The target is an ABC transporter ATP-binding protein from Acinetobacter, or possibly one domain of it: MKKILLYFMIVCTGIQNANAEQDYVSGTLTKITSVTEGLLIKLESGNLPDVCKNKTAYGWMLIPQARKTIIAVTLSQWYQKKRSVTVYVDRDYSNNPSFCTVQQVEPL

The starting binder is an antibody Fv: VH: QVQLVQSGAEVKKPGASVKVSCKAFGYDNTHHHIHWVRQAPGQGLEWVGWIHTEEDETNYAQKFQGRVTMTRDTSISTAYMELSRLRSDDTAVYYCARIEEFRPYLAIWGQGTMVTVSS VL: DIQMTQSPSSVSASVGDRVTIACRASESEGDWVNWYQQRPGKAPQLLIYAADHLHSGVPSRFSGSGSGTDFTLTINSLQPEDFATYYCQQFHNMSWTFGGGTKLEIK

Structure prediction before any mutation:
């Protein structure tokens, strides 16, 4: 009896995604204000990560009230006047349709 | 409850300037962004620009760059839009408008100011 | 520099009809698109924000959808008060742009 070895060829179709928009921006903090939802921050010239440029009209980004460590780092930079940071944002804005949500603030 | 009340209609000759005012009444103005939008007779809406007076910041549509100046007097809760070197195709109703609760949409509109440019 | 193209420029319909209005952005700059209703002689009023969110007080017969460059406003079961002009609007960075408008007329 001949055993036929069936070779399964797995065809991997590569899905080429468009390059993802940048979800971070570096710059100098120029304004902060507190709101019920957390801390709003703005960089110089209202600069935003690319993913945020159609999500907020005036350069504001939200650090959620629950993200206390990010708020503390940001306030530390603000009051020490070492206001150069990189801000990273969530790509999913479904939780807050009014602002890009800050995921991380990295002092420079 | 916030209302925007604009100045009255204006008739101007070509080459003149016009300054339209927009006064805010009612609760709070913690957001100092006032947008200006115009509409020529029988035509669509056209964004002119916005002003944030606290940061002394403006942003104008490219079409109006060099002819429009937006200012504000915070002591009387009033924004201004001045358009210079008027042409007949500047004839339009000029609206002021603002956002609501930081959201990037124009929820609150003035009643409009008719500006007529004719010889 | 975003350009918004609305279609059709006008449409005739009857009370009870379903109408769909299209808006196309010249570039895929994001999905935040607002829709406004303007009745003759009146200032515009906000209907829809962020493509598909109804503004407070807007009847549920209005709905929005879309992503990328293609966005739609749908009015189910037209009422007499819905005969108006409708504008889409987008912004990118700090610049705002309106579509050319769609006039909805009673048949």
């Amino acid at each position: 009896m001949k055993k036929i070895l069936l070779y399964f060829m797995i065809v991997c179709t590569g899905i080429q995604n468009a390059n993802a928009e940048q979800d971070y921006v570096s710059g100098t903090l120029t304004k902060i204000t507190s709101v019920t939802e957390g801390l709003l921050i703005k960089l110089e010239s209202g600069n935003l990560p690319d993913v945020c440029k159609n999500k907020t009209a005036y350069g504001w980004m939200l650090i959620p009230q629950a993200r206390k460590t990010i708020i503390a780092v940001t306030l530390s930079q603000w009051y020490q006047k070492k206001r150069s940071v990189t801000v990273y944002v969530d790509r999913d804005y479904s939780n807050n349709p009014s602002f890009c949500t800050v995921q991380q603030v990295e002092p420079l | 409850q916030v209302q925007l009340v604009q100045s009255g209609a204006e008739v101007k000759k070509p080459g003149a300037s016009v300054k339209v005012s927009c006064k805010a009444f009612g609760y709070d103005n913690t957001h100092h962004h006032i947008h200006w939008v115009r509409q020529a007779p029988g035509q669509g809406l056209e964004w002119v620009g916005w002003i944030h007076t606290e940061e002394d910041e403006t942003n104008y549509a490219q079409k109006f760059q060099g002819r429009v100046t937006m200012t504000r007097d915070t002591s009387i809760s009033t924004a201004y839009m001045e358009l210079s070197r008027l042409r007949s195709d500047d004839t339009a109703v000029y609206y002021c408008a603002r956002i609501e609760e930081f959201r990037p949409y124009l929820a609150i509109w003035g009643q409009g100011t008719m500006v007529t440019v004719s010889s | 520099d975003i350009q918004m193209t609305q279609s059709p420029s006008s449409v005739s319909a009857s009370v009870g009809d379903r109408v769909t209005i299209a808006c196309r952005a010249s570039e895929s700059e994001g999905d935040w698109v607002n829709w406004y209703q303007q009745r003759p002689g009146k200032a515009p009023q906000l209907l829809i924000y962020a493509a598909d969110h109804l503004h407070s007080g807007v009847p549920s017969r209005f709905s929005g959808s879309g992503s990328g460059t293609d966005f739609t406003l749908t009015i189910n079961s037209l009422q007499p008060e819905d005969f108006a002009t409708y504008y889409c609007q987008q912004f990118h960075n700090m610049s705002w742009t309106f579509g050319g408008g769609t006039k909805l007329e009673i048949k």

Binder residues are marked HC (heavy chain) or LC (light chain), and unmarked residues belong to the target. Numbering is sequential along each chain. Every structure and outcome here comes from computational prediction, with nothing measured in an assay.

The site centres on a target loop running from Lys53 to Tyr58. The light chain holds its first half, with the backbones of LC Asp31, LC Trp32 and LC Phe91 hydrogen-bonding to Asn54. The heavy chain surrounds Tyr58, while HC Phe102 lies on a hydrophobic patch of Val35, Leu40, Trp60 and Phe99. Each variant is made from the best design so far and compared with it.

What happens with aspartate in place of HC Glu54, glutamine in place of LC Phe91 and glutamate in place of LC Asn93?

Result: The variant ranks worse. Originally, LC Phe91 rests against Asn54, Lys55 and Thr56, LC Asn93 pairs backbones with Lys53, and HC Glu54 has no stable contact. Losing the aromatic ring may be the cost, but the variant cannot be placed reliably on the target, and no substitution is isolated.

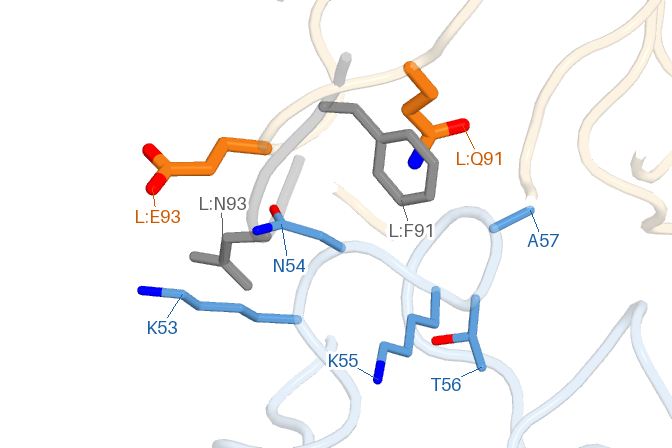
Glutamine in place of LC Phe91 and glutamate in place of LC Asn93, with old side chains gray, new ones orange and target residues Lys53 to Ala57 blue. Only one of the repeated predictions is pictured each time, with dashes for its possible hydrogen bonds; the text goes by what most predictions agree on, which may be fewer bonds.

What does tyrosine in place of HC His33 do?

Result: Predicted affinity rises, and the substitution is carried forward. Tyrosine keeps histidine's packing against Tyr58 and adds a hydrogen bond to Trp60, probably thanks to its longer reach. Nearby, HC Glu57 gains a salt bridge with Lys42, and HC Glu55 settles against Lys31.

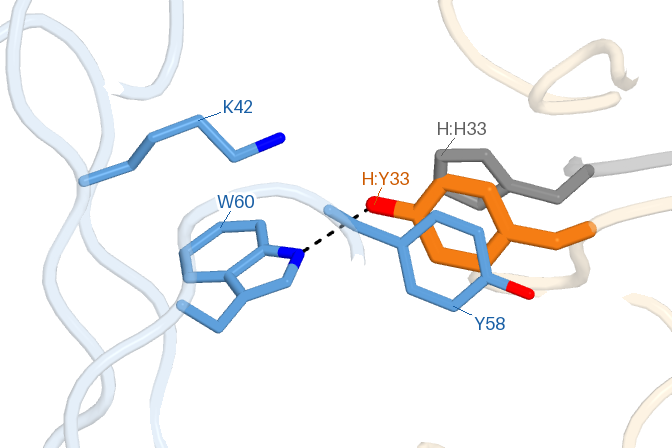
Tyrosine in place of HC His33, with Lys42, Tyr58 and Trp60.

How does tyrosine fare in place of LC His92?

Result: It is predicted to be tolerated, with no clear gain, and is not kept. Either ring lies against Lys53. Tyrosine also reaches Asn54, but that extra contact appears to add little.

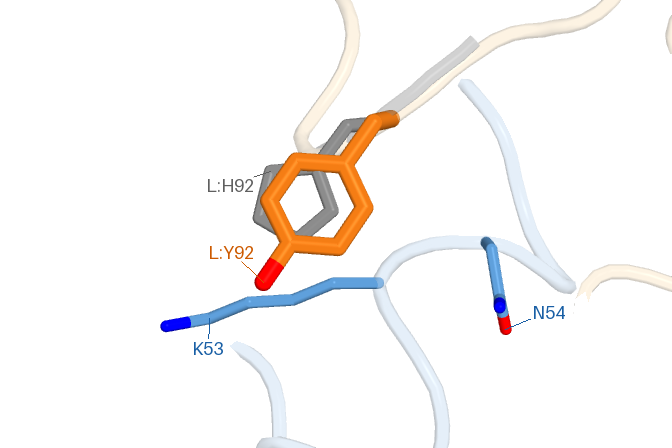
Tyrosine in place of LC His92, beside Lys53 and Asn54.

What about isoleucine in place of HC Tyr33, methionine in place of HC Phe102 and glycine in place of LC Phe91?

Result: The predicted effect is strongly negative. The substitutions remove aromatic rings from Tyr58, the hydrophobic patch and the Asn54 stretch, respectively. Broad, rigid side chains plausibly suit these surfaces, though without a dependable model of the complex the blame cannot be divided.

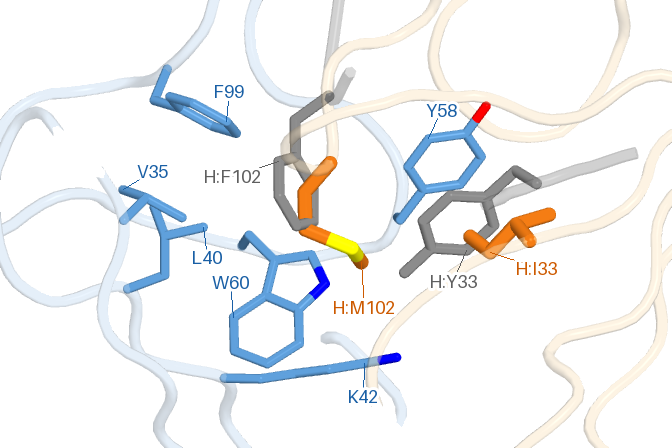
Methionine in place of HC Phe102 and isoleucine in place of HC Tyr33, with Val35, Leu40, Tyr58, Trp60 and Phe99.

What follows from tyrosine in place of LC His92, aspartate in place of LC Asn93 and glutamine in place of LC Met94?

Result: This variant ranks better and becomes the best design so far. LC Tyr92 and LC Asp93 preserve the existing contacts with Lys53. Where methionine leaned on Gly46 and Tyr58, LC Gln94 hydrogen-bonds to the backbone of Ser45 and Gly46. An amide suits exposed loop backbone and may explain the gain, but the credit belongs to the set.

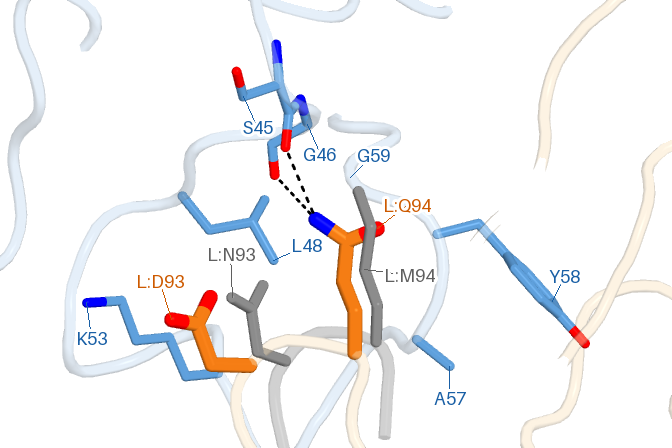
Glutamine in place of LC Met94 and aspartate in place of LC Asn93, with Ser45, Gly46, Lys53 and Tyr58.

What is the effect of alanine in place of LC Glu29?

Result: Predicted affinity falls sharply. The glutamate only grazes Asn54, yet with alanine the binder shifts. LC Asp31 and LC Trp32 lose their hydrogen bonds to Asn54, and HC Glu57 loses Lys42. New contacts, including a salt bridge from HC Arg103 to Glu37, do not compensate. The glutamate may help shape the loop that holds Asn54.

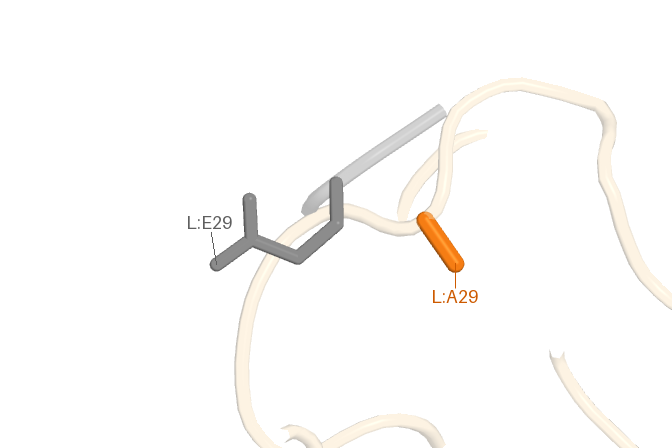
Alanine in place of LC Glu29, with the earlier binder superimposed on the new pose.

What does glutamine in place of HC Glu101 change?

Result: The ranking is about the same, so glutamate stays. Neither residue engages the target steadily, which suggests that this charge matters little.

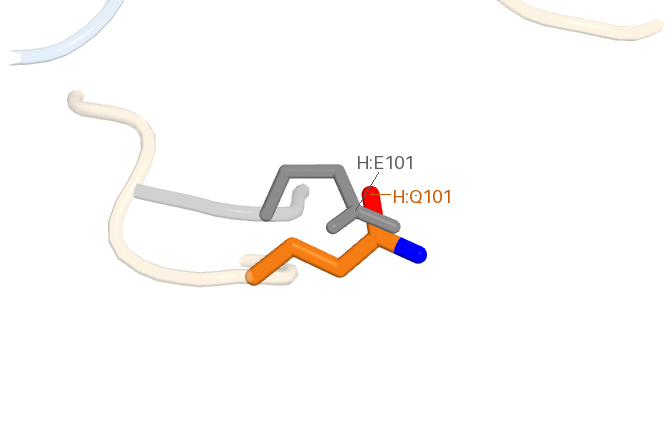
Glutamine in place of HC Glu101, with no target residue near enough to show.

How does the design respond to alanine in place of HC Ile99, lysine in place of LC His53 and tyrosine in place of LC Phe91?

Result: The combination is predicted to diminish binding. Alanine scarcely reaches Tyr58, which isoleucine packed against, and LC position 53 has no stable contact either way. The binder shifts, and LC Tyr91 loses Asn54, as do the backbones of LC Asp31 and LC Trp32. Losses on either half of the target loop could contribute.

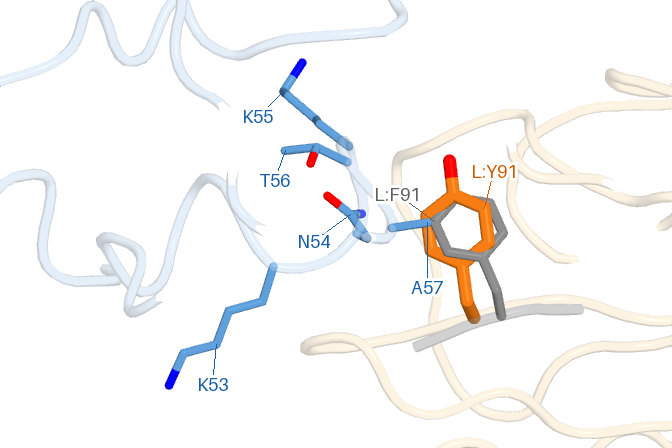
Tyrosine in place of LC Phe91, along Lys53 to Ala57.

What does tyrosine in place of LC Phe91 do alone?

Result: It ranks worse. Tyrosine hydrogen-bonds to the Thr56 backbone but gives up Asn54 and Lys55. LC Asp31 and LC Trp32 again lose their bonds to Asn54, and LC Gln94 loses Ser45. The added hydroxyl seems hard to accommodate without disturbing its neighbours.

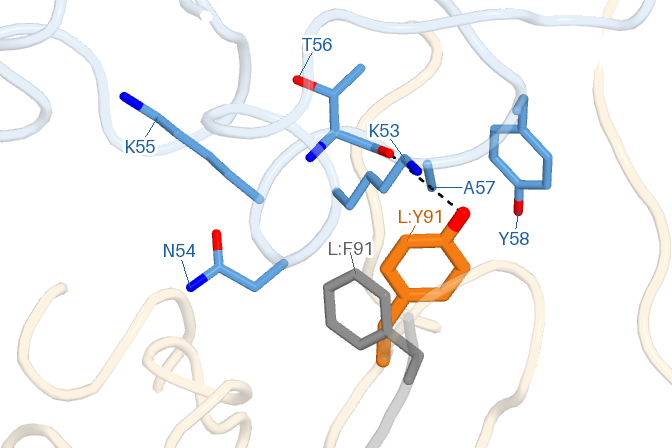
Tyrosine in place of LC Phe91, along Lys53 to Tyr58.

What happens with serine in place of HC His31?

Result: The predicted effect is neutral, and histidine stays. The shorter serine loses touch with Thr33, while HC Glu57 gains a salt bridge with Lys31. Either these changes offset each other or the Thr33 contact is worth little.

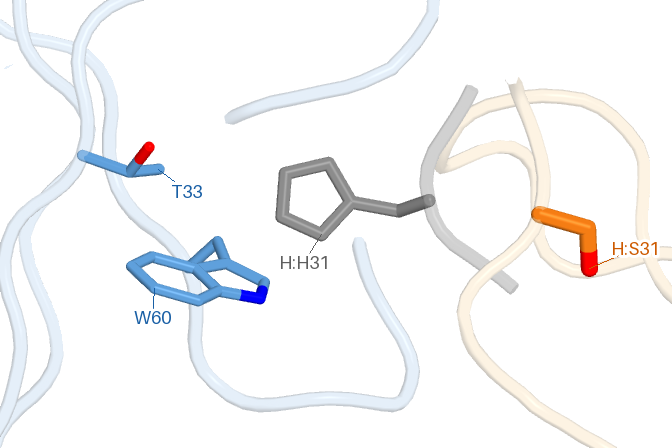
Serine in place of HC His31, with Thr33 and Trp60.

What comes of glutamine in place of HC Glu101, aspartate in place of HC Ala107 and tyrosine in place of LC Phe91?

Result: Together they are predicted to be severely damaging. HC Gln101 only brushes the target, and HC Asp107 makes no lasting contact. LC Tyr91 still touches Asn54, but the light-chain backbone bonds to that residue disappear. The drop exceeds that for tyrosine alone, and the contacts do not explain why.

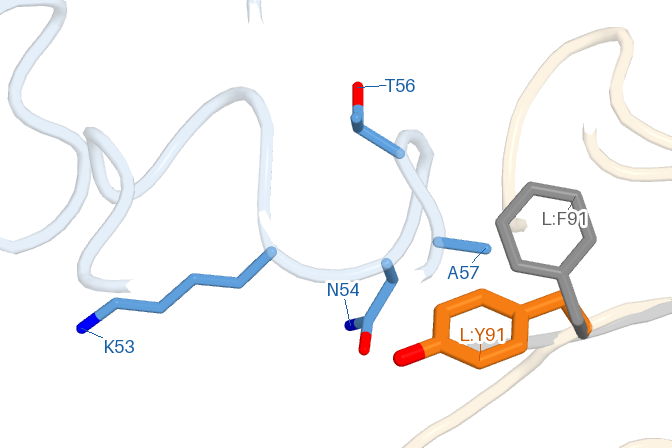
Tyrosine in place of LC Phe91, with Lys53, Asn54, Thr56 and Ala57, and the earlier binder overlaid on the new pose.

What about aspartate in place of both HC Glu54 and HC Glu55, with alanine in place of HC Arg103?

Result: The set is predicted to boost binding and is carried forward. HC Asp55 forms a salt bridge with Lys31, where glutamate was only packing, so the shorter acid may position its charge better. HC position 54 still has no stable contact, and alanine removes the arginine's glancing touch on Pro97 and Ser98. The separate contributions are unknown.

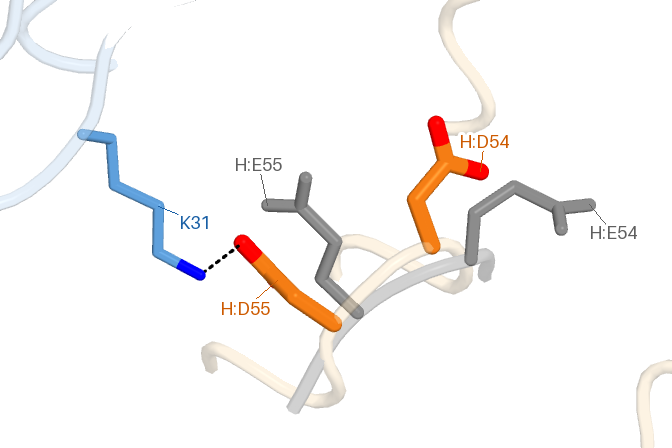
Aspartate in place of HC Glu55 and HC Glu54, with Lys31.

On this background, how does tyrosine fare in place of LC Phe91?

Result: Predicted affinity falls. This time tyrosine keeps phenylalanine's contacts and adds hydrogen bonds to the backbone of Asn54, Lys55 and Thr56, but LC Trp32 stops packing against Asn54. Every variant with this tyrosine loses some neighbouring contact with Asn54, which may outweigh any new bonds.

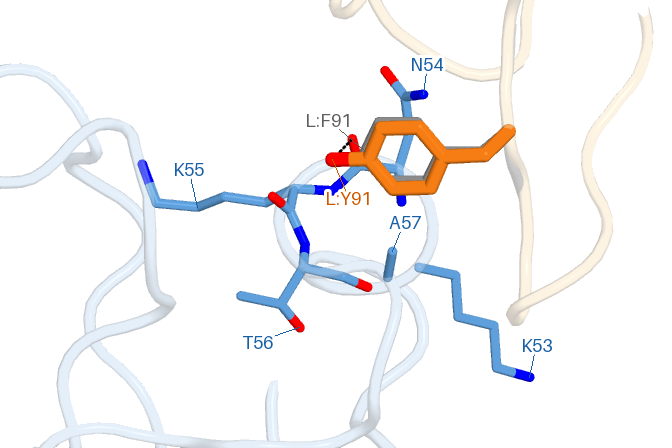
Tyrosine in place of LC Phe91, beside Lys53 to Ala57.

What does isoleucine in place of LC Tyr92 do?

Result: The predicted effect is negative. Isoleucine retains Lys53 and also touches Asn54, but LC Phe91 loses its packing against Thr56. Since histidine and tyrosine ranked alike here, a flat ring may fit better than a branched side chain.

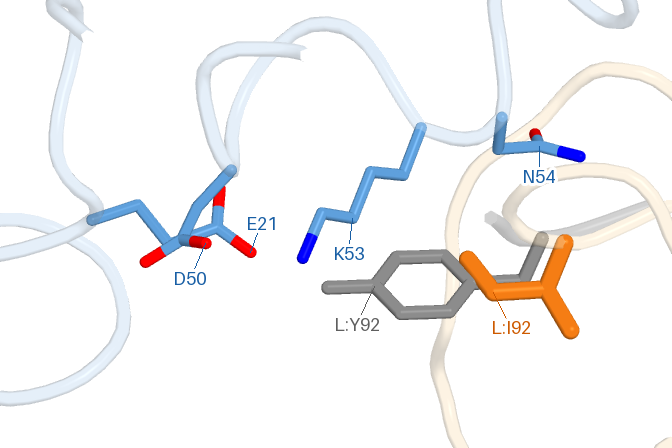
Isoleucine in place of LC Tyr92, with Glu21, Asp50, Lys53 and Asn54.

And threonine in place of LC Phe91?

Result: The variant ranks far worse. Phenylalanine spans Asn54 to Ala57, whereas threonine holds no stable contact, presumably being too small. The binder moves, LC Asp31 and LC Trp32 lose their bonds to Asn54, and HC His35 no longer packs against Tyr58.

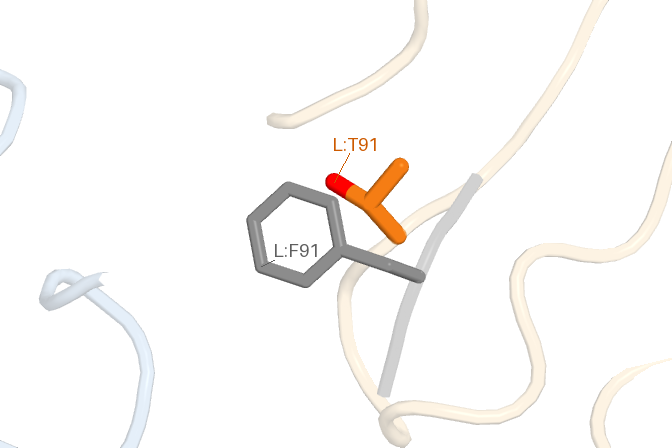
Threonine in place of LC Phe91, with the earlier binder superimposed on the new pose.

What happens with asparagine in place of HC Phe102, tyrosine in place of LC Glu29 and proline in place of LC Trp96?

Result: They are predicted to diminish binding greatly. The rings that covered Leu40, Phe99 and Ala57 are gone, along with the glutamate near Asn54. Any of these losses could matter, and the modelled placement is too uncertain to reveal new contacts.

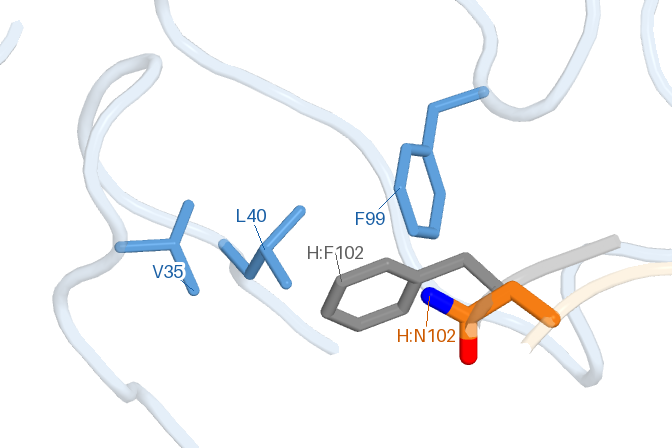
Asparagine in place of HC Phe102, with Val35, Leu40 and Phe99.

How does histidine fare in place of LC Gln94?

Result: Predicted affinity is essentially unchanged, and glutamine stays. Histidine keeps the hydrogen bond to the Gly46 backbone and trades the Ser45 bond for packing against Gly46 and Tyr58. Either polar side chain appears to serve.

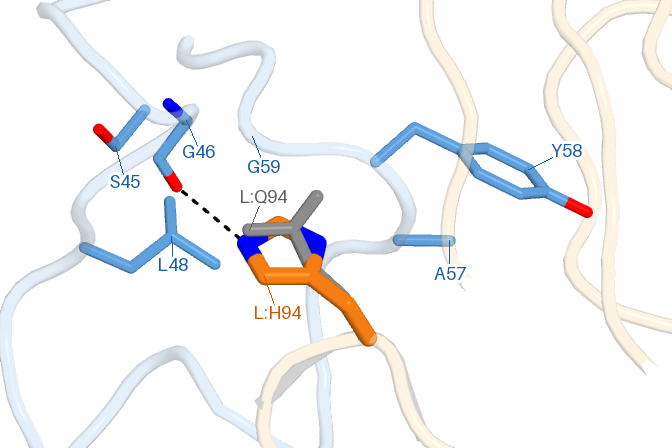
Histidine in place of LC Gln94, with Ser45, Gly46 and Tyr58.

The best design overall is: VH: QVQLVQSGAEVKKPGASVKVSCKAFGYDNTHHYIHWVRQAPGQGLEWVGWIHTDDDETNYAQKFQGRVTMTRDTSISTAYMELSRLRSDDTAVYYCARIEEFAPYLAIWGQGTMVTVSS VL: DIQMTQSPSSVSASVGDRVTIACRASESEGDWVNWYQQRPGKAPQLLIYAADHLHSGVPSRFSGSGSGTDFTLTINSLQPEDFATYYCQQFYDQSWTFGGGTKLEIK

It carries HC Tyr33, HC Asp54, HC Asp55, HC Ala103, LC Tyr92, LC Asp93 and LC Gln94. It ranks far better than the start, and its interface is predicted with moderate confidence.

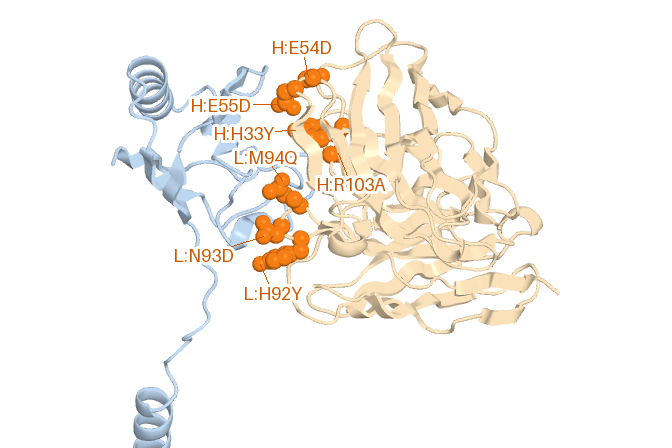
The whole final complex, with the target pale blue, the binder pale orange and side chains that differ from the start as orange spheres.

The predictions favor a binder that holds both Asn54 and Tyr58. Around Asn54, that means phenylalanine at LC 91, backbone hydrogen bonds from LC Asp31 and LC Trp32, and glutamate retained at LC 29 despite its slight contact. Around Tyr58, it means HC His35, HC Trp50 and HC Ile99, with a tyrosine at HC 33 that also reaches Trp60.

Beside Lys53, the predictions favor a ring at LC 92. With less certainty, because the evidence comes mainly from combined substitutions, they favor a hydrogen-bonding side chain at LC 94, a short acid at HC 55 facing Lys31, and aromatics at HC 102 and LC 96. The substitutions to avoid are tyrosine or a small residue at LC 91, isoleucine at LC 92 and alanine at LC 29. In these variants, extra contacts elsewhere never make up for a loosened hold on Asn54.